# Side-chain changes in a nanobody against a YCII-related domain

The surface this nanobody covers is a helix, a short loop and the adjoining strand of a YCII-related domain-containing protein from Alphaproteobacteria. Much of it is glycine and alanine, alongside a glutamine, a glutamate and a phenylalanine. All structures and effects on binding described here are computed, resting on a model's judgment of the interface rather than on measurement.

Target sequence: MHYALLIHEPEAESYPDGESGQAWLDILAAHTAYGQEMGAAGVFVGGAGLKRTDAATTVRVTPQGRTVHDGPYAETREQLGGLYMIDVPDLDAAIEWAKKLPIARTGSIEIRPMLPPPPQG

Starting nanobody: QVQLVESGGGLVQAGGSLRLSCAASGRGVKILVMGWFRQAPGKERDIVAAIIWDSGRTYYADSVKGRFTISRDNAKNTVYLQMNSLKPEDTAVYYCNAVTIDLESGTMERSWGQGTQVTVSS

Computed backbone of the complex, before any changes:
């Protein structure tokens, strides 16, 4: 069964020196090792890190049309910084992988079951 | 970005041996893990063996421990599966698998080979 692991961290507090800082280099190495362990266990499907919210652009869709705004969709305490997609037997297995997911200081890993592929049509 | 080419499958008698090879090619990627999955008719694709590319640490499914050996040649970006003491239940399509990082985007990706048939007759 496929799950998304959505990684939320307070990016300014976790990575105060940005993508050249030691905290960033350390978390990259940890995620590399984590990806290796998932791959070796046969559960890895995909994953990516995201740039910080100052690089985000939001398109809002309303009945009045579509508008483009700089920044993330909302101001939040923790920001989405990356994701994994995994293939595991059940939620309990997904939780065990989420408990091992590298987090620099504090954060949350949201586990979301993925929809099945669309019908081939 | 990564292309995986398997070879070495075929028909073999029970108790026999085969050696699978898989060469990875592609620019601007870092290999994290390579390994083998297999899919028997009517079954899901299951992990067989994996090797962590930089350390050489290996993993095996319980059903193949002691019979199969995974190894790598870093210079050739090639992974091997030596399959000994083959049993009819090892009959499957064997897929090479890689987990890589795209060095430009930082995306972690999973890639599959085309598959190679292994048939073990009793």
């Amino acid at each position: 069964m496929h799950y998304a692991l959505l990684i939320h961290e307070p990016e300014a507090e976790s990575y105060p020196d940005g993508e050249s800082g030691q905290a960033w280099l350390d978390i990259l190495a940890a995620h590399t090792a984590y990806g290796q362990e998932m791959g070796a266990a046969g559960v890895f499907v995909g994953g990516a890190g995201l740039k910080r919210t100052d690089a985000a652009t939001t398109v809002r869709v309303t009945p009045q049309g579509r508008t483009v705004h700089d920044g993330p969709y909302a101001e939040t305490r923790e920001q989405l910084g990356g994701l994994y997609m995994i293939d595991v037997p059940d939620l309990d297995a997904a939780i065990e992988w989420a408990k091992k997911l590298p987090i620099a200081r504090t954060g949350s890993i949201e586990i979301r079951p993925m929809l099945p592929p669309p019908p081939q049509g | 970005q990564v292309q995986l080419v398997e070879s070495g499958g075929g028909l073999v008698q029970a108790g026999g041996s085969l050696r699978l090879s898989c060469a990875a090619s592609g620019r601007g990627v870092k290999i994290l893990v390579m390994g083998w999955f297999r899919q028997a008719p009517g079954k899901e694709r299951d992990i067989v063996a994996a090797i962590i590319w930089d350390s050489g640490r290996t993993y095996y499914a319980d059903s193949v421990k002691g019979r199969f050996t995974i190894s790598r040649d870093n210079a050739k970006n090639t992974v091997y599966l030596q399959m000994n003491s083959l049993k009819p239940e090892d009959t499957a399509v064997y897929y090479c698998n890689a987990v890589t990082i795209d060095l430009e985007s930082g995306t972690m990706e999973r890639s599959w080979g085309q598959g190679t048939q292994v048939t073990v007759s009793s």

Numbering runs sequentially along each chain rather than following an antibody scheme. Each round makes one change to the working design, the best nanobody so far.

## 1. E109D

E109D, in the binder's CDR3, is predicted to impair binding severely. Glu109 only grazes the target's Phe44, yet shortening it by one carbon leaves the model unable to place the nanobody reliably. So faint a contact does not explain the loss.

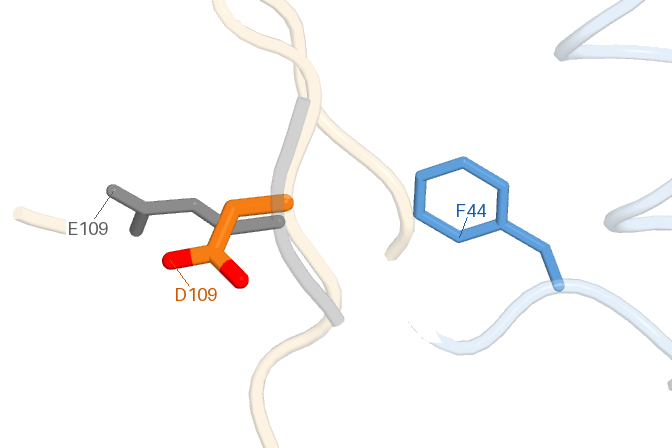
E109D beside target Phe44, with the old side chain gray, the new one orange and the target's residues blue. These views use one predicted model apiece and draw its polar contacts as dashes; some don't hold up in repeat predictions, and the text doesn't count them.

## 2. R110K

With R110K, also in CDR3, the nanobody scores far below the working design. Arg110 hydrogen-bonds to the backbone of target Phe44 and rests against Phe44 and Val45, whereas the lysine variant has no dependable pose. Lysine keeps the charge, so arginine's flat guanidinium group, with its several hydrogen-bond donors, may be what matters.

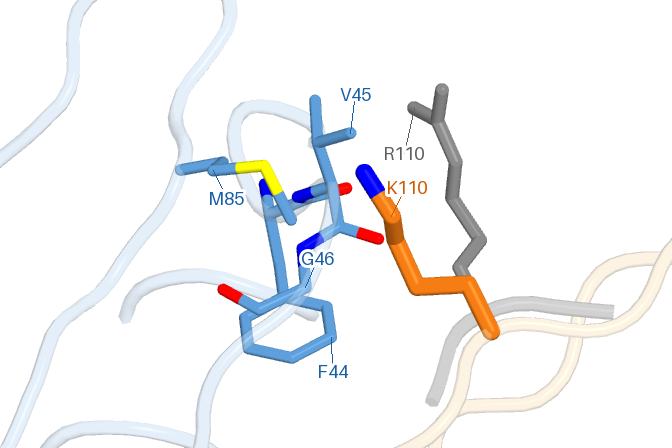
R110K, overlaid on the earlier design's pose, with target Phe44, Val45, Gly46 and Met85.

## 3. V99I

The CDR3 change V99I gives a much poorer predicted binder. Both valine and isoleucine lie against the target's Phe44, so no lost contact accounts for this. The extra carbon may crowd an already close fit.

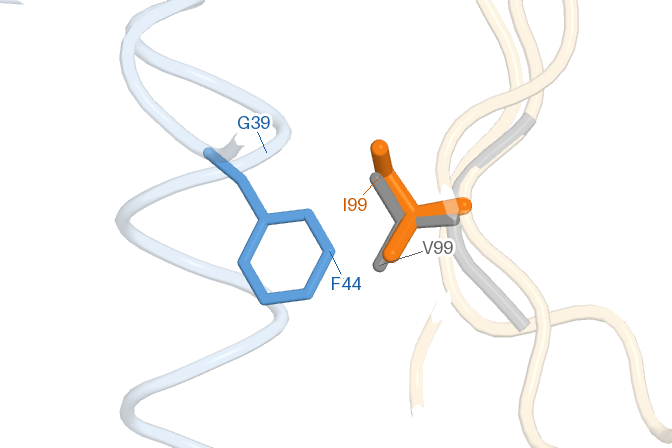
V99I with target Gly39 and Phe44.

## 4. V33F

V33F, in CDR1, is expected to make a far weaker binder. Val33 sits against Gln36 and Gly39 of the target helix, and with phenylalanine the binding arrangement becomes uncertain. Glycine lets a partner approach the helix backbone closely, probably leaving too little room for a ring.

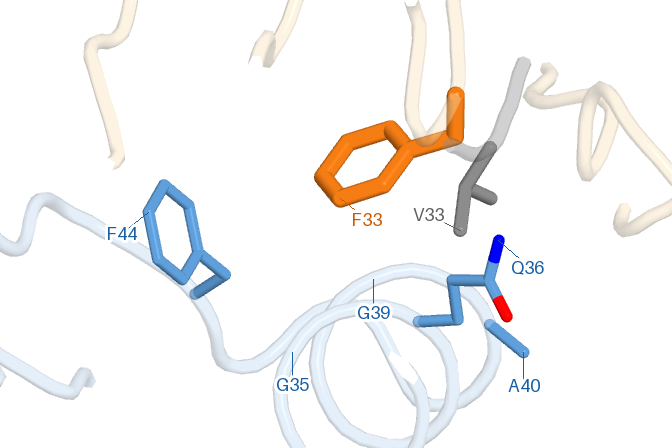
V33F with target Gly35, Gln36, Gly39, Ala40 and Phe44.

## 5. R110L

The CDR3 variant R110L scores well below the working design, by a wide margin. Leucine could in principle pack against target Phe44 and Val45, but its side chain cannot donate arginine's hydrogen bond, and no convincing complex emerges. Hydrophobic contact alone seems insufficient.

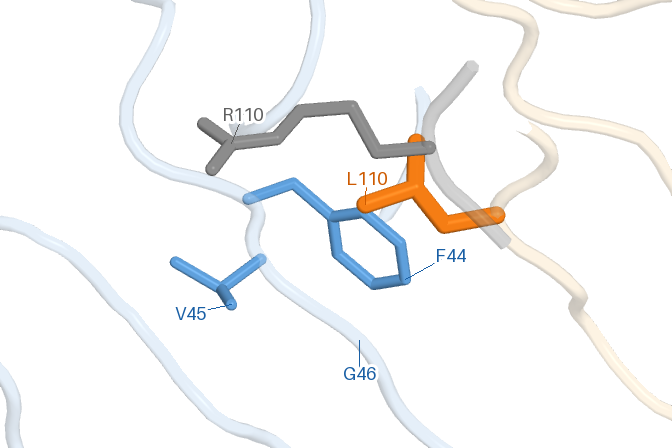
R110L with target Phe44, Val45 and Gly46.

## 6. Y59W

In CDR2, Y59W is predicted to impair binding greatly. Tyr59 hydrogen-bonds to the target's Glu37 while covering Ala40, and the tryptophan variant cannot be positioned with confidence. The indole is broader and holds its donor elsewhere, so it may be unable to fill both roles.

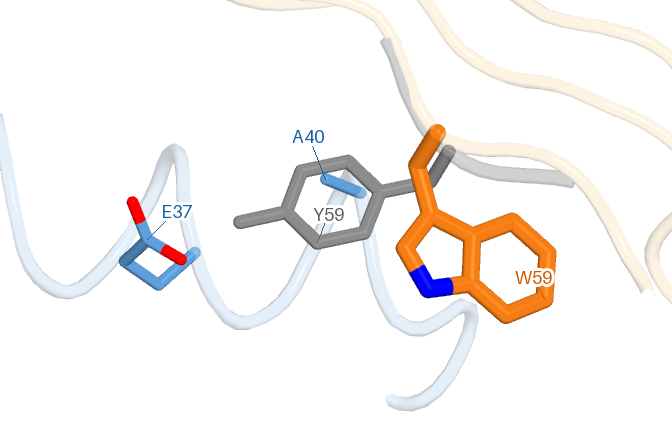
Y59W with target Glu37 and Ala40.

## 7. V33L

V33L yields a much poorer predicted binder. In CDR1, the leucine touches target Gly39 and Ala40, where valine touches Gln36 and Gly39. Elsewhere, the binder's Arg57 loses its salt bridge to target Glu37, and its Arg110 no longer rests on target Val45. Together with the phenylalanine result, this suggests that extra bulk at position 33 disturbs the wider fit.

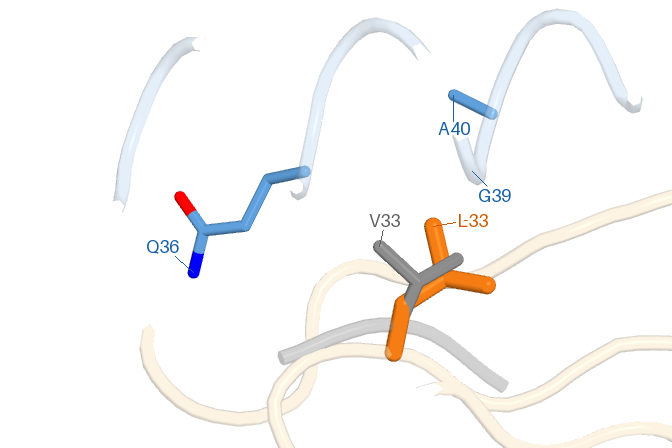
V33L with target Gln36, Gly39 and Ala40.

## 8. K30S

K30S, in CDR1, is predicted to improve binding. Neither lysine nor serine touches the target consistently, so the contacts leave the gain unexplained, though an effect on the loop's shape is possible. Ser30 is carried forward into the working design.

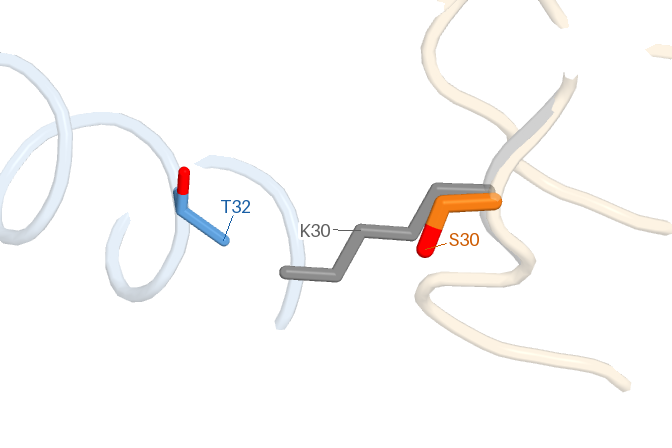
K30S with target Thr32.

## 9. R110E

Reversing a CDR3 charge with R110E is expected to produce a far weaker binder. A carboxylate cannot replace arginine as a hydrogen-bond donor to the backbone of target Phe44, and the model settles on no reliable pose. The lysine, leucine and glutamate results all point to a need for arginine's particular reach and head group.

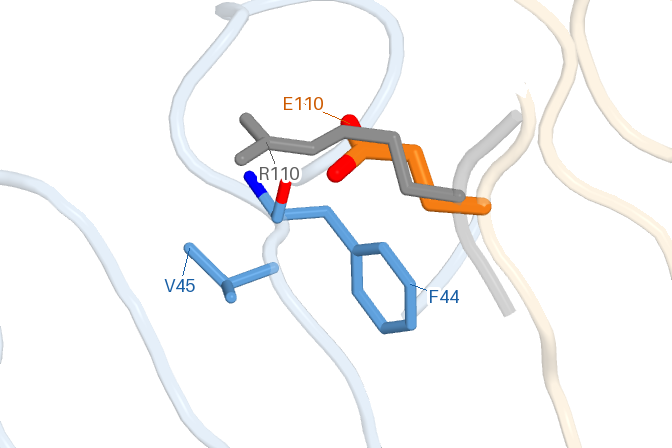
R110E, superimposed on the earlier design's pose, with target Phe44 and Val45.

## 10. L32G

The CDR1 variant L32G scores below the working design. Leu32 brushes the target's Thr32 and Gln36, while glycine forms a backbone hydrogen bond to Gln36. That new bond may be outweighed by a more flexible loop or by the loss of leucine's bulk.

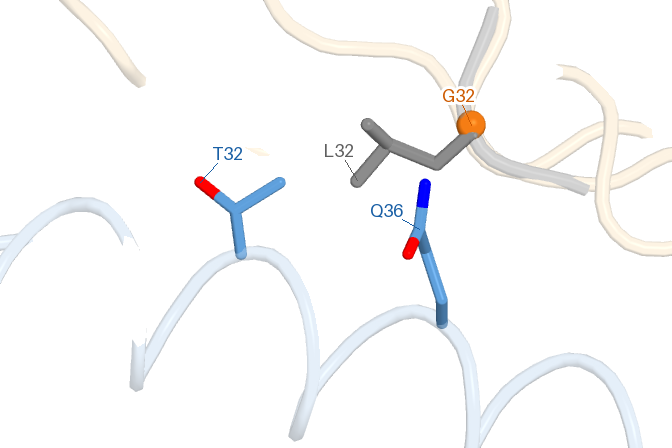
L32G with target Thr32 and Gln36.

## 11. M108Y

M108Y, in CDR3, is predicted to impair binding sharply. Met108 lies against target Phe44 and forms a backbone-to-backbone hydrogen bond with Gly47. Tyrosine keeps both, and adds packing against Gly47 and a hydrogen bond to target Thr32. These additions do not explain the decline, although the rigid ring may be awkward to accommodate.

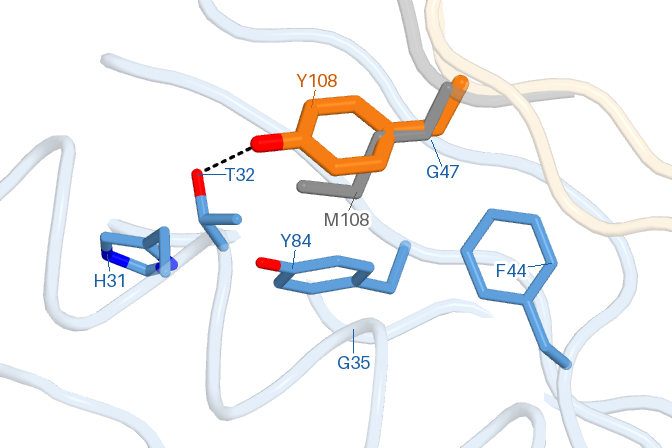
M108Y with target His31, Thr32, Gly35, Phe44, Gly47 and Tyr84.

## 12. M108Q

M108Q likewise makes a far poorer predicted binder. Methionine's contacts with target Phe44 and Gly47 give way to an uncertain pose. Glutamine is similar in length, but may carry its polar amide into a space that offers no suitable partners.

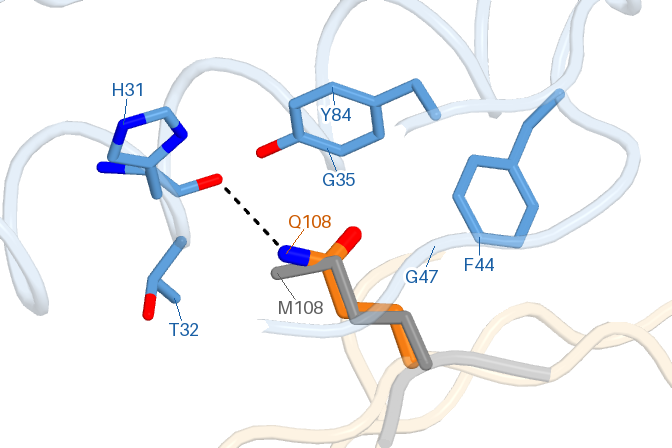
M108Q with target His31, Thr32, Gly35, Phe44, Gly47 and Tyr84.

## 13. M108S

With M108S, the nanobody scores about level with the working design. Serine retains the contact with target Phe44 and the backbone pairing with Gly47, and adds another hydrogen bond to the Gly47 backbone. The binder's Arg110 meanwhile exchanges its Phe44 contacts for a backbone-to-backbone bond with target Val45 and a salt bridge to target Asp87.

Position 108 therefore tolerates some polarity, perhaps because a short side chain can find a backbone partner while avoiding the space that tyrosine and glutamine would enter. With no predicted gain, Met108 stays.

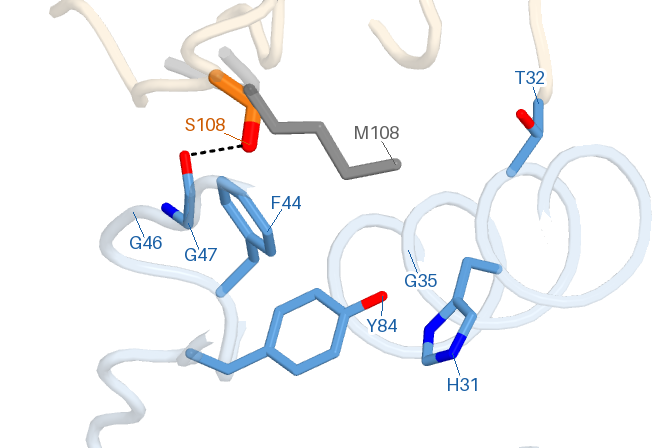
M108S with target His31, Thr32, Gly35, Phe44, Gly46, Gly47 and Tyr84.

## 14. A50W

A50W, in CDR2, is expected to give a much weaker binder. Ala50 meets the target's Ala40, one small side chain against another, and tryptophan leaves no trustworthy model of the complex. The indole probably keeps the two surfaces from closing.

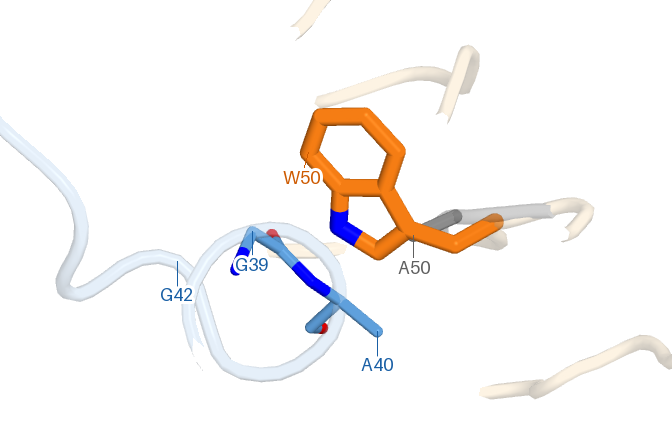
A50W with target Gly39, Ala40 and Gly42.

## 15. T107V

The CDR3 change T107V gives a better predicted binder. Threonine and valine both only skim target Gly47 and Ala48, so the contacts offer no clear cause. Swapping a hydroxyl for a methyl preserves the branched shape and may suit this nonpolar edge. Val107 joins Ser30 in the working design.

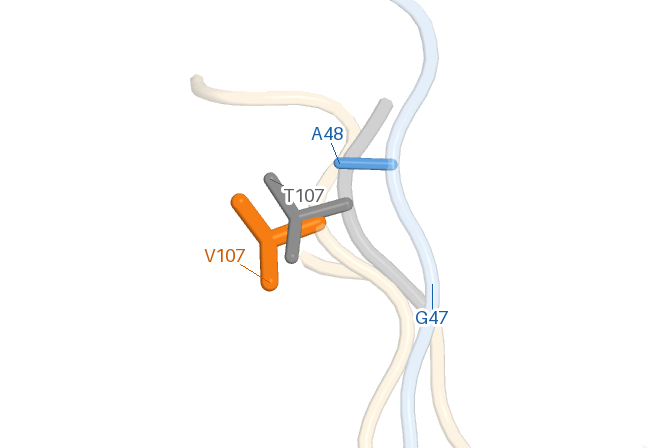
T107V with target Gly47 and Ala48.

## 16. I52Y

I52Y, in CDR2, scores below the working design. Ile52 rests on target Gln36, and tyrosine extends this contact to Ala40. The binder's Leu32 gains a backbone hydrogen bond to Gln36, but its Val33 loses contact with that residue. The ring may be reaching more surface at the expense of its neighbors' fit.

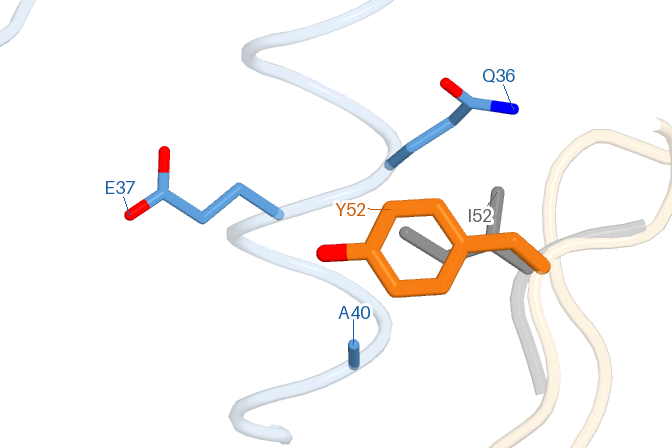
I52Y with target Gln36, Glu37 and Ala40.

## The final design and what the target wants

The best design combines K30S and T107V. It is predicted to bind far better than the starting nanobody, through a confidently modelled interface.

Final nanobody: QVQLVESGGGLVQAGGSLRLSCAASGRGVSILVMGWFRQAPGKERDIVAAIIWDSGRTYYADSVKGRFTISRDNAKNTVYLQMNSLKPEDTAVYYCNAVTIDLESGVMERSWGQGTQVTVSS

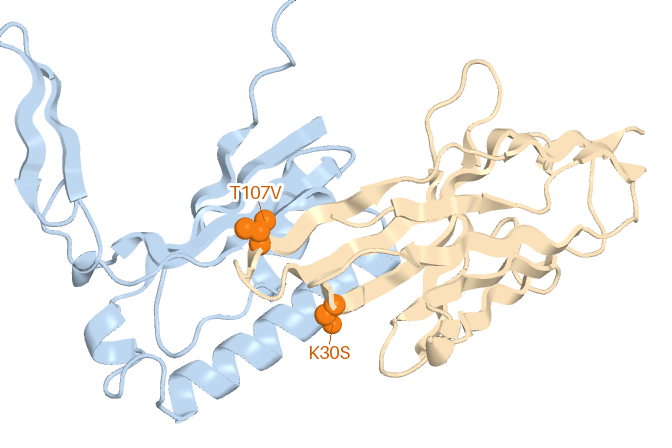
The final complex, with the target pale blue, the binder pale orange and the side chains that differ from the start as orange spheres.

Against the target helix, the predictions favor compact nonpolar side chains: the binder's Val33 on Gln36 and Gly39, Ala50 on Ala40, and Ile52 on Gln36. The helix's polar residues find partners in CDR2, with Asp54 bonding to Gln36, and Arg57 and Tyr59 to Glu37. Framework residues Phe37 and Ile47 cover the target loop at Gly42. Of these binder positions, 37, 47, 54 and 57 are not tested by any change.

Along the target strand, the predictions favor valine at binder position 99 against Phe44, methionine or serine at 108 with its backbone paired to Gly47, and arginine at 110 beside Phe44 and Val45. They argue against larger side chains at 33, 50, 52, 59 and 99, tyrosine or glutamine at 108, glycine at 32 and aspartate at 109. Extra contacts alone do not bring better predicted binding, and both gains come from the margins of the interface, with the central side chains left intact.